Substitutions in an antibody Fv modeled against a MarR family regulator

The target is a MarR family transcriptional regulator from Streptomycetaceae.

Target sequence: MTLNQEECELLRLISLAAEPVAMSDFFHGIHPPNFPRSAAADDPDREAWVELQLGLYRASISLWKADLVRIVQPANGERPDLVEITDTGRTALA

Starting Fv, with heavy (H:) and light (L:) chains each numbered sequentially: VH: EVQLVQSGAEVKKPGESLKISCKGSGYGSTSYSVGWVRQMPGKGLEWMGFIGPGNGNTNYAPSFQGQVTISADKSISTAYLQWSSLKASDTAMYYCARIFILGFKVIIFSWGQGTLVTVSS VL: DIQMTQSPSSLSASVGDRVTITCRASQSISKYLAWYQQKPGKAPKLLIYAASNLDSGVPSRFSGSGSGTDFTLTISSLQPEDFATYYCQQTFEIPSTFGQGTKVEIK

Structure prediction before any mutation:
Amino acid sequence: MTLNQEECELLRLISLAAEPVAMSDFFHGIHPPNFPRSAAADDPDREAWVELQLGLYRASISLWKADLVRIVQPANGERPDLVEITDTGRTALA
Amino acid sequence: EVQLVQSGAEVKKPGESLKISCKGSGYGSTSYSVGWVRQMPGKGLEWMGFIGPGNGNTNYAPSFQGQVTISADKSISTAYLQWSSLKASDTAMYYCARIFILGFKVIIFSWGQGTLVTVSS
Amino acid sequence: DIQMTQSPSSLSASVGDRVTITCRASQSISKYLAWYQQKPGKAPKLLIYAASNLDSGVPSRFSGSGSGTDFTLTISSLQPEDFATYYCQQTFEIPSTFGQGTKVEIK
């Protein structure tokens, strides 16, 4: 199993969490905005950042599809599913 | 892989109750949310709602709130869809699906084979 | 709720044809859109997620594009096994919603 950079970083952060986490909570930390708050919707840096967020969305799906993470607390209308790393996920990081 | 196996076809009369099942098997079979989708004869797909892993929280699409009950039994990796009083308009194929909720985004990932429910006099 | 409208409702095509199917959302959904294939008597099968990402095992003749409100599924060279009904689904918010479907028939 070969993880891309975003999958690996996301899985690593999940593995270090003391409690189950929402994967989406890491997205801004991994790819912070690099444009002013006043930037127009069509600003090139904002658009590039949106694509990076979509990249993390795809990486999250990939980790879950591969059973590298598992849901331990389901979404409750106020938060997304909370996950933890699986034994397979730990092996993939090694 | 998680595989979803649904209970068999049902032929019922209006006013009768019904509970159909969706059993997960394979690796990670207790670690995903289950969504339900209705497909009326000759029609498209309609999202009904979901339940989180085990006996987790449910969420219903507005048009299905109060019309059906979604439930689960974690000990046997099984989700349920239940009617207290069937109507002829409940005649449809019902699919369960493995789903994941990420930042309130929903992905339907793999589907059960479907359960045909026929409600007629 | 976000409404999803597909066009056309049906089309007839021959093996080898390039087929395009469109899906329009009633409001922006960024790229949070999935495409499914359903053959008669079978459950739907995921083809594409995040507008353009092929699910594993899906043939490369399938492609998706679009962002915002307008999305396209393309089959570059239609094969006999591709005659089916195709559905789009917005995955942007709960409740999720599907397009009404596009039936691809043999000419």

All structures and binding outcomes here are predictions from modeled complexes, with nothing measured.

When glutamate in place of H:Gly52 and proline in place of H:Gly103 are introduced, the predicted complex is much weaker. These glycines, in CDR-H2 and CDR-H3, only graze the target, the first at Pro74 and the second at Ser24 and Pro80. The variant has no reliable pose, but either loop may need glycine's small size or backbone freedom. The starting design remains the template.

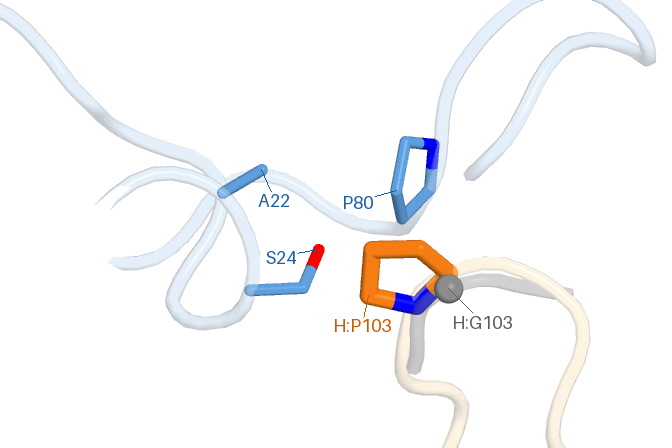
Proline in place of H:Gly103, laid onto the earlier pose near target Ala22, Ser24 and Pro80, with the old side chain gray, the new one orange and target residues blue. The close-ups each come from a single predicted structure, whose polar contacts are dashed; the text counts only contacts that most of the models share.

Tryptophan in place of H:Leu102, with asparagine in place of L:Lys31, is predicted to be unfavorable for binding. The leucine lies against target Met23, Ser24, Phe27, Tyr57 and Ser60, while the CDR-L1 lysine forms a salt bridge with Glu51 and rests on Leu54. The new contacts are uncertain. An indole may be too bulky for the leucine's site, and asparagine cannot supply the lysine's charge.

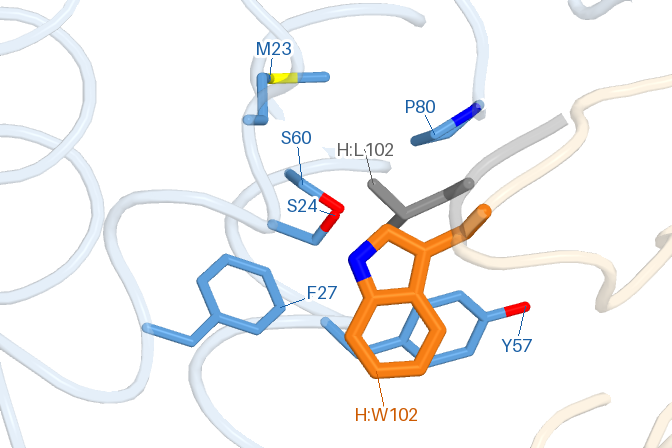
Tryptophan in place of H:Leu102, with target Met23, Ser24, Phe27, Tyr57, Ser60 and Pro80.

Alanine in place of H:Ser31 and phenylalanine in place of H:Ile107 bring a predicted loss in complex formation. The CDR-H1 serine brushes target Trp64 and Ile71, and the CDR-H3 isoleucine sits against Tyr57 and Ile61. Phenylalanine is also hydrophobic, so shape could be the difficulty, though without a dependable pose the missing serine hydroxyl is also a candidate.

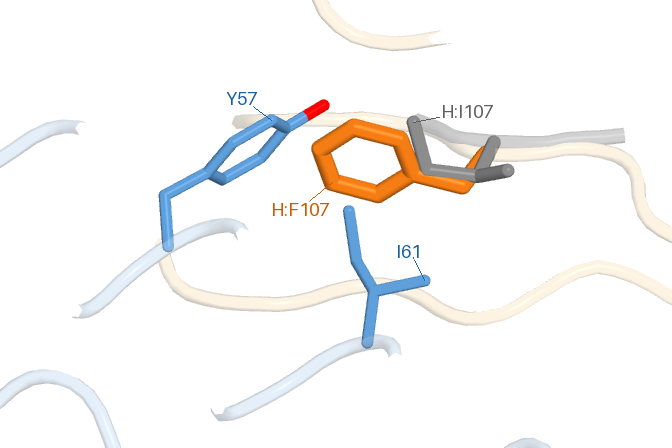
Phenylalanine in place of H:Ile107, laid onto the earlier pose beside target Tyr57 and Ile61.

With tyrosine in place of H:Pro53 and glutamate in place of L:Asn53, the modeled complex is about as tight as before. The CDR-L2 glutamate keeps the asparagine's contact with target Arg58 and adds a salt bridge to it. The tyrosine, however, only skims Pro74, where proline lay against both Ile71 and Pro74, and H:Leu102 loses Ser24 and Phe27. These effects may cancel, and the template is unchanged.

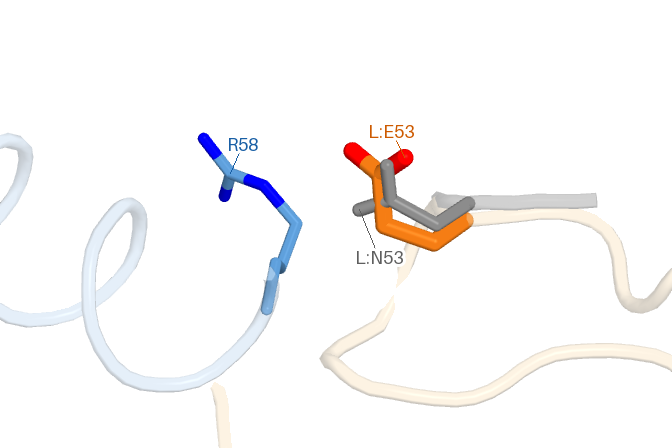
Glutamate in place of L:Asn53, beside target Arg58.

The next step puts glycine in place of H:Ser31 and serine in place of L:Ala50, and the prediction is strongly unfavorable. The alanine methyl in CDR-L2 fits against target Tyr57 and Arg58, where a hydroxyl might be poorly accommodated. Glycine removes the light touch on Trp64 and Ile71 and could loosen CDR-H1. The variant cannot be placed with confidence, so both ideas are conjecture.

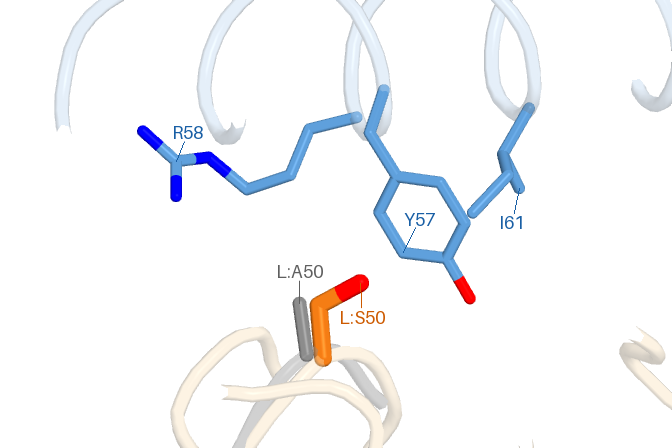
Serine in place of L:Ala50, laid onto the earlier pose near target Tyr57, Arg58 and Ile61.

For tryptophan in place of H:Phe104 and arginine in place of L:Tyr32, the computed consequence is a large loss. The CDR-H3 phenylalanine lies along target Glu78 and Arg79, and the CDR-L1 tyrosine covers Leu54 and Tyr57. No trustworthy pose emerges. A flexible, charged arginine seems a poor replacement for a ring on that largely nonpolar surface, although the larger tryptophan may contribute.

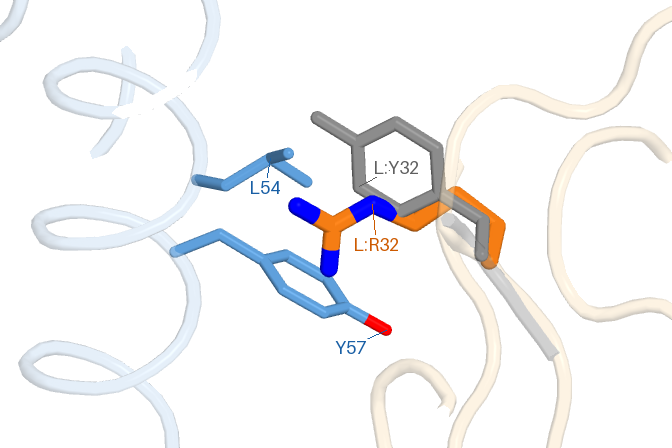
Arginine in place of L:Tyr32, laid onto the earlier pose beside target Leu54 and Tyr57.

When glutamine in place of L:Tyr32 and isoleucine in place of L:Tyr49 are introduced, the complex is expected to be far weaker. This removes both rings from the same target helix, one over Leu54 and Tyr57 and the other, a framework residue, over Arg58 and Ile61. The resulting pose is uncertain, but neither replacement offers the broad, flat face that probably suits this surface.

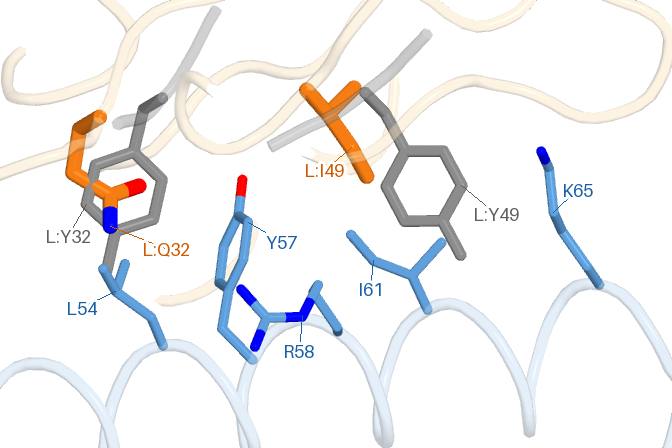
Isoleucine in place of L:Tyr49 and glutamine in place of L:Tyr32, with target Leu54, Tyr57, Arg58, Ile61 and Lys65.

Lysine in place of H:Asn59, together with valine in place of H:Ile101, is predicted to favor binding. Neither residue at H:59 in CDR-H2 makes a lasting target contact. The CDR-H3 isoleucine touches Ala75 and hydrogen bonds through its backbone to Asp81, whereas the valine simply rests against Asp81. These contacts do not explain the gain. Both substitutions enter the template.

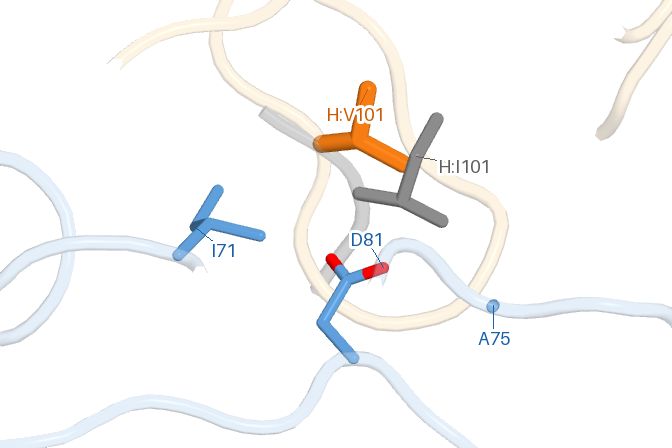
Valine in place of H:Ile101, with target Ile71, Ala75 and Asp81.

Glutamate in place of H:Asn57 and threonine in place of H:Phe104 produce a large predicted loss. In this template the CDR-H2 asparagine lightly touches target Pro74 and Arg79, and the phenylalanine lies against Gly77. The variant has no credible pose. An added negative charge might be unwelcome near a loop carrying Glu78 and Asp81, but the two substitutions cannot be separated.

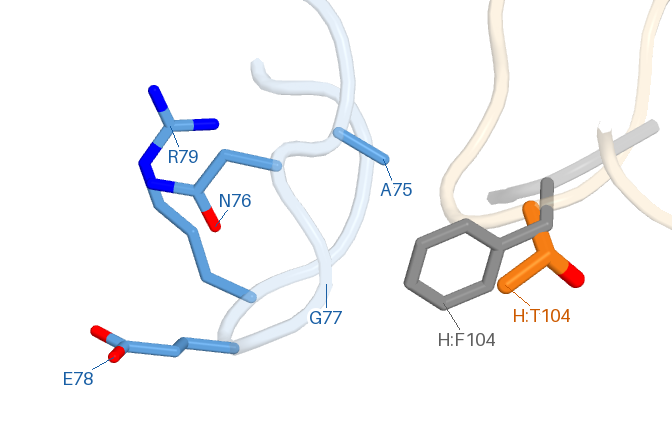
Threonine in place of H:Phe104, laid onto the earlier pose by the target loop from Ala75 to Arg79.

With arginine in place of H:Pro53 and aspartate in place of H:Ile107, the modeled complex is weaker. Arginine makes only glancing contact with target Pro74, which proline met squarely. Aspartate hydrogen bonds to Tyr57 but gives up the isoleucine's packing against Tyr57 and Ile61. A polar bond probably does not repay putting a carboxylate on that hydrophobic patch.

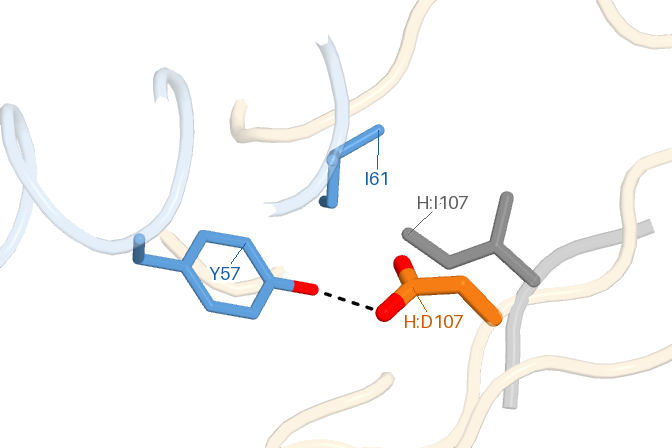
Aspartate in place of H:Ile107, with target Tyr57 and Ile61.

For threonine in place of H:Ile107 and alanine in place of L:Tyr32, the binding prediction is very unfavorable. Both original side chains meet target Tyr57, the isoleucine also reaching Ile61 and the tyrosine Leu54. The new arrangement is unresolved, but shrinking both would be expected to strip much of the nonpolar cover from this helix.

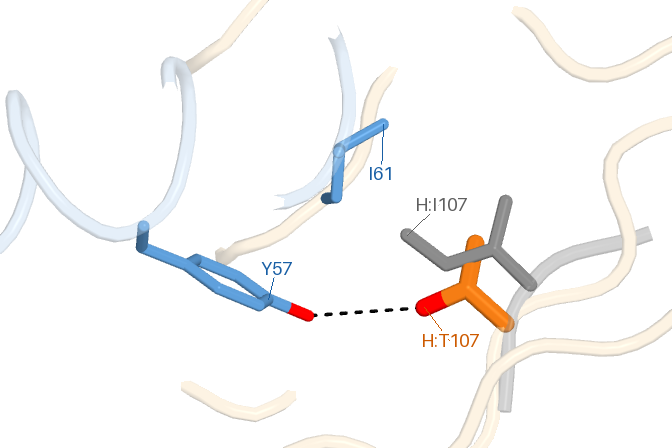
Threonine in place of H:Ile107, with target Tyr57 and Ile61.

Isoleucine in place of L:Lys31 and leucine in place of L:Tyr32 give a large computed loss, again with no reliable pose. Isoleucine cannot form the lysine's salt bridge with target Glu51, and leucine lacks the ring that covered Leu54 and Tyr57. Every replacement of L:Tyr32 so far accompanies a large drop, suggesting a need for the ring, although none is tested alone.

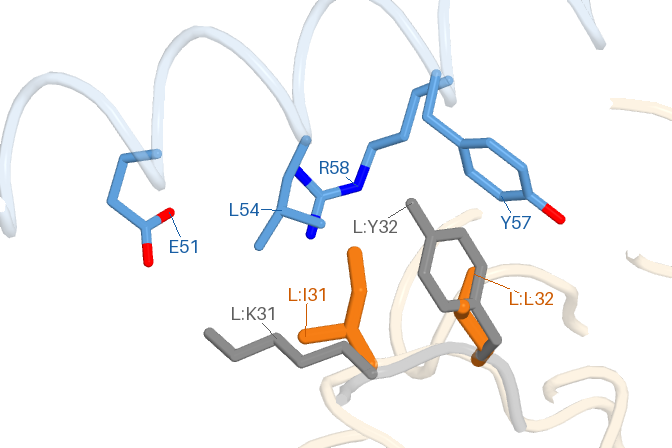
Isoleucine in place of L:Lys31 and leucine in place of L:Tyr32, with target Glu51, Leu54, Tyr57 and Arg58.

When phenylalanine in place of H:Ser29 and valine in place of H:Ile99 are introduced, the predicted complex is tighter. H:29 makes no steady target contact either way, and H:99 trades a faint touch on Trp64 for one on Asp81. Nearby, H:Ser31 gains a hydrogen bond to the Ile71 backbone, while H:Tyr32 now hydrogen bonds to Trp64 and lies against Ile71. H:Phe100 loses Met23. The benefit looks indirect, perhaps a reseating of CDR-H1, and both substitutions are kept.

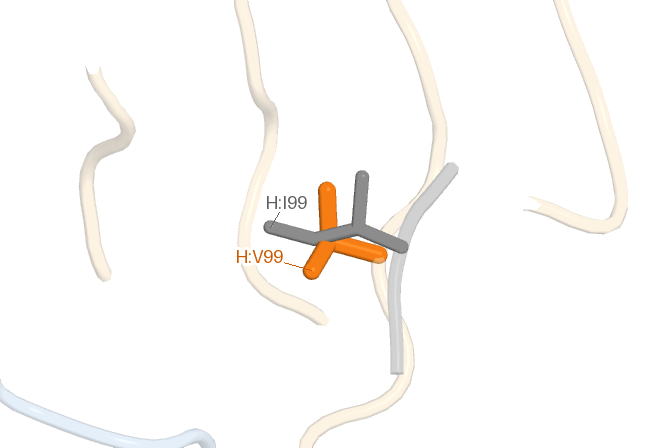
Valine in place of H:Ile99, with the old binder laid onto the new pose and no target residue close enough to draw.

Asparagine in place of H:Ser31, with isoleucine in place of H:Phe109, is also predicted to be favorable. Asparagine preserves the hydrogen bond to the target's Ile71 backbone, and the CDR-H3 isoleucine preserves the contact with Trp64. H:Phe50 and H:Lys59 now reach Gly77, while H:Ile107 loses Tyr57 and L:Ser56 loses a hydrogen bond to Lys65. A small shift in the overall fit may be responsible. This becomes the template.

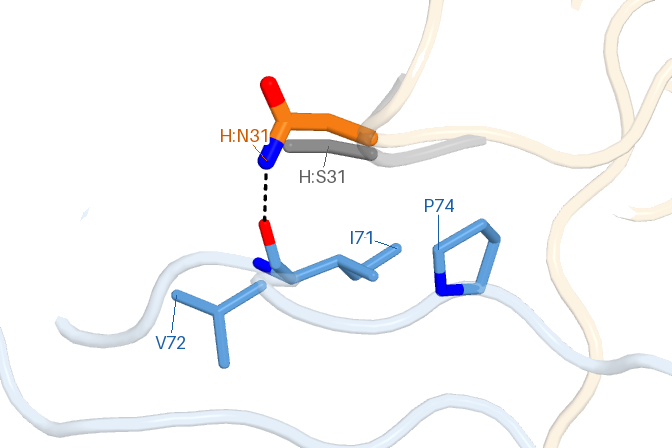
Asparagine in place of H:Ser31, with target Ile71, Val72 and Pro74.

Serine in place of H:Phe29 and alanine in place of H:Lys105 lead to a large predicted loss. The CDR-H3 alanine still touches target Tyr57, as lysine did, and H:29 stays clear of the target. Yet H:Asn31 loses its bond to Ile71 and H:Tyr32 lets go of Trp64, despite new contacts from H:Pro53 to Pro74 and H:Phe100 to Met23. The CDR-H1 hydrogen bonds arrived with H:Phe29 and leave with it, suggesting that it supports the loop, though the shortened H:105 may also matter.

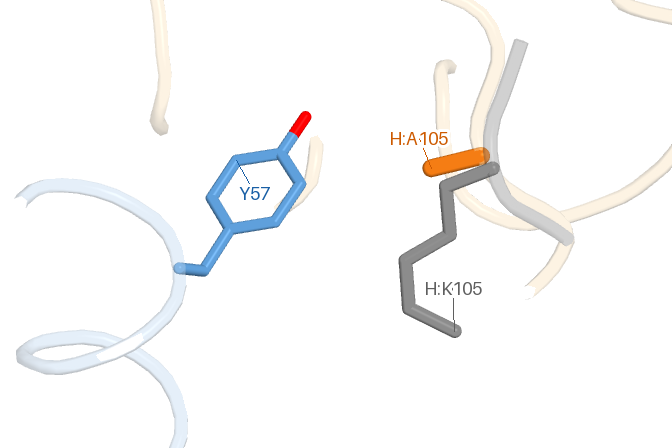
Alanine in place of H:Lys105, beside target Tyr57.

With leucine in place of H:Phe100 and serine in place of H:Phe104, the modeled complex is tighter. Leucine keeps target Trp64 but gives up Ile61 and Ile71, and serine leaves the phenylalanine's contacts with Glu78, Arg79 and Pro80 behind. H:Leu102 loses Met23, while the backbone of H:Gly103 gains a hydrogen bond to Ser24. Smaller side chains may let CDR-H3 settle better, and both are carried forward. The H:104 ring is apparently dispensable here, so its removal need not explain the earlier losses.

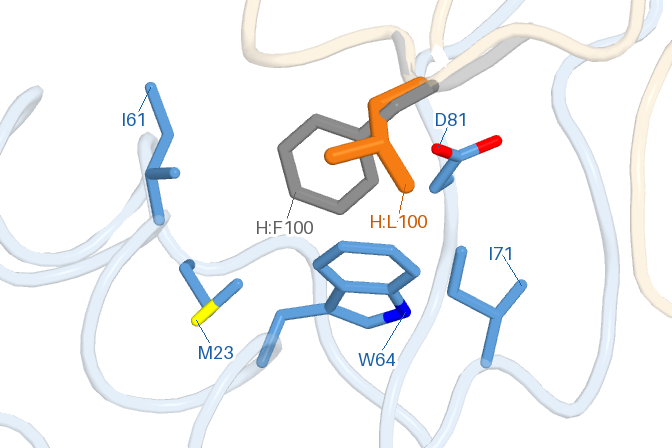
Leucine in place of H:Phe100, with target Met23, Ile61, Trp64, Ile71 and Asp81.

Tyrosine in place of H:Gly103 and isoleucine in place of L:Asn53 are predicted to be unfavorable. Tyrosine lies against target Ser24 without the glycine's backbone hydrogen bond. Isoleucine still touches Arg58 but cannot hydrogen bond to it as asparagine did, and the bonds to Arg58 from L:Ser52 and the L:Ala50 backbone disappear too. Nonpolar contact seems a poor exchange for these polar interactions.

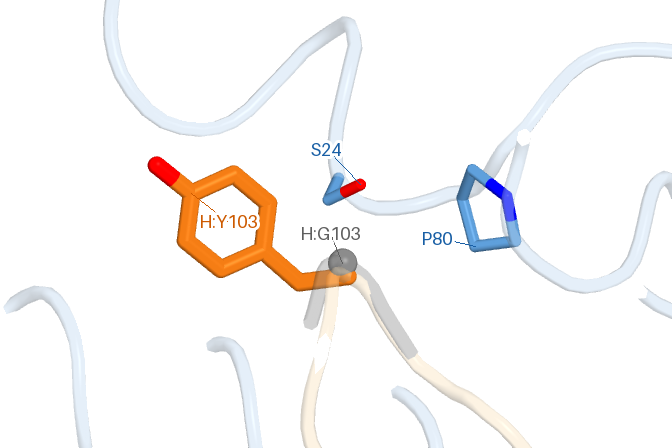
Tyrosine in place of H:Gly103, with target Ser24 and Pro80.

Glutamine in place of H:Val99 and isoleucine in place of L:Lys31 bring a large computed loss. Glutamine, like valine, only grazes target Asp81. Isoleucine keeps Leu54 and adds Tyr57 and Arg58, but forfeits the Glu51 salt bridge. H:Leu100 gains Ile61, while H:Val101 loses Pro80, and the hydrogen bonds from H:Ser33 to Ala75 and H:Gly103 to Ser24 vanish. The missing charge fits the other losses at L:31, though glutamine may also disturb CDR-H3.

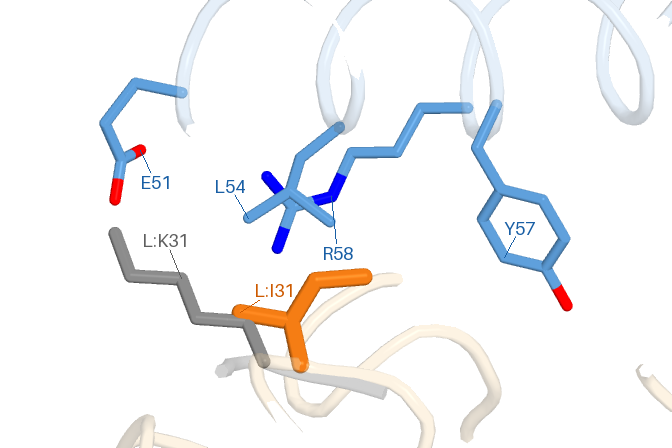
Isoleucine in place of L:Lys31, with target Glu51, Leu54, Tyr57 and Arg58.

The best design is therefore the template carrying H:Phe29, H:Asn31, H:Lys59, H:Val99, H:Leu100, H:Val101, H:Ser104 and H:Ile109, with the light chain unchanged. It is predicted to bind far better than the start, with a confidently modeled interface.

Final sequence: VH: EVQLVQSGAEVKKPGESLKISCKGSGYGFTNYSVGWVRQMPGKGLEWMGFIGPGNGNTKYAPSFQGQVTISADKSISTAYLQWSSLKASDTAMYYCARVLVLGSKVIIISWGQGTLVTVSS VL: DIQMTQSPSSLSASVGDRVTITCRASQSISKYLAWYQQKPGKAPKLLIYAASNLDSGVPSRFSGSGSGTDFTLTISSLQPEDFATYYCQQTFEIPSTFGQGTKVEIK

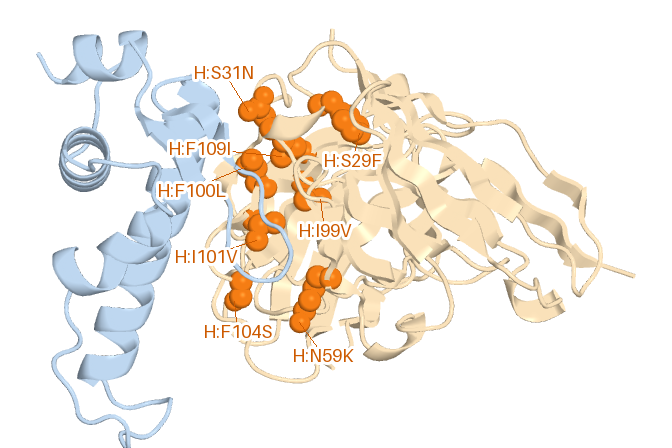
The whole final complex, with the target pale blue, the binder pale orange and side chains that differ from the start as orange spheres.

For this target, the predictions favor nonpolar cover along the helix bearing Leu54, Tyr57, Ile61 and Trp64. Aromatic rings at L:32 and L:49 and a small alanine at L:50 provide part of it, and aliphatic side chains at H:100, H:102, H:107 and H:109 provide much of the rest. The helix's charged residues are best met by polar partners: L:Lys31 for Glu51, L:Asp55 for Lys65, and L:Ser52 and L:Asn53 for Arg58, with glutamate at L:53 apparently tolerated.

Beyond that helix, the favored design relies on hydrogen bonds involving backbone, from H:Asn31 to Ile71, H:Ser33 to Ala75, H:Val101 to Asp81 and H:Gly103 to Ser24. H:Tyr32 engages Trp64 and Ile71, probably helped by a bulky residue at H:29. The predictions argue against removing the L:32 ring or the L:31 charge, replacing the glycine at H:103, enlarging H:102, or putting an aromatic or polar residue at H:107. Since every step changes two residues, these preferences are inferences, best supported where several variants agree.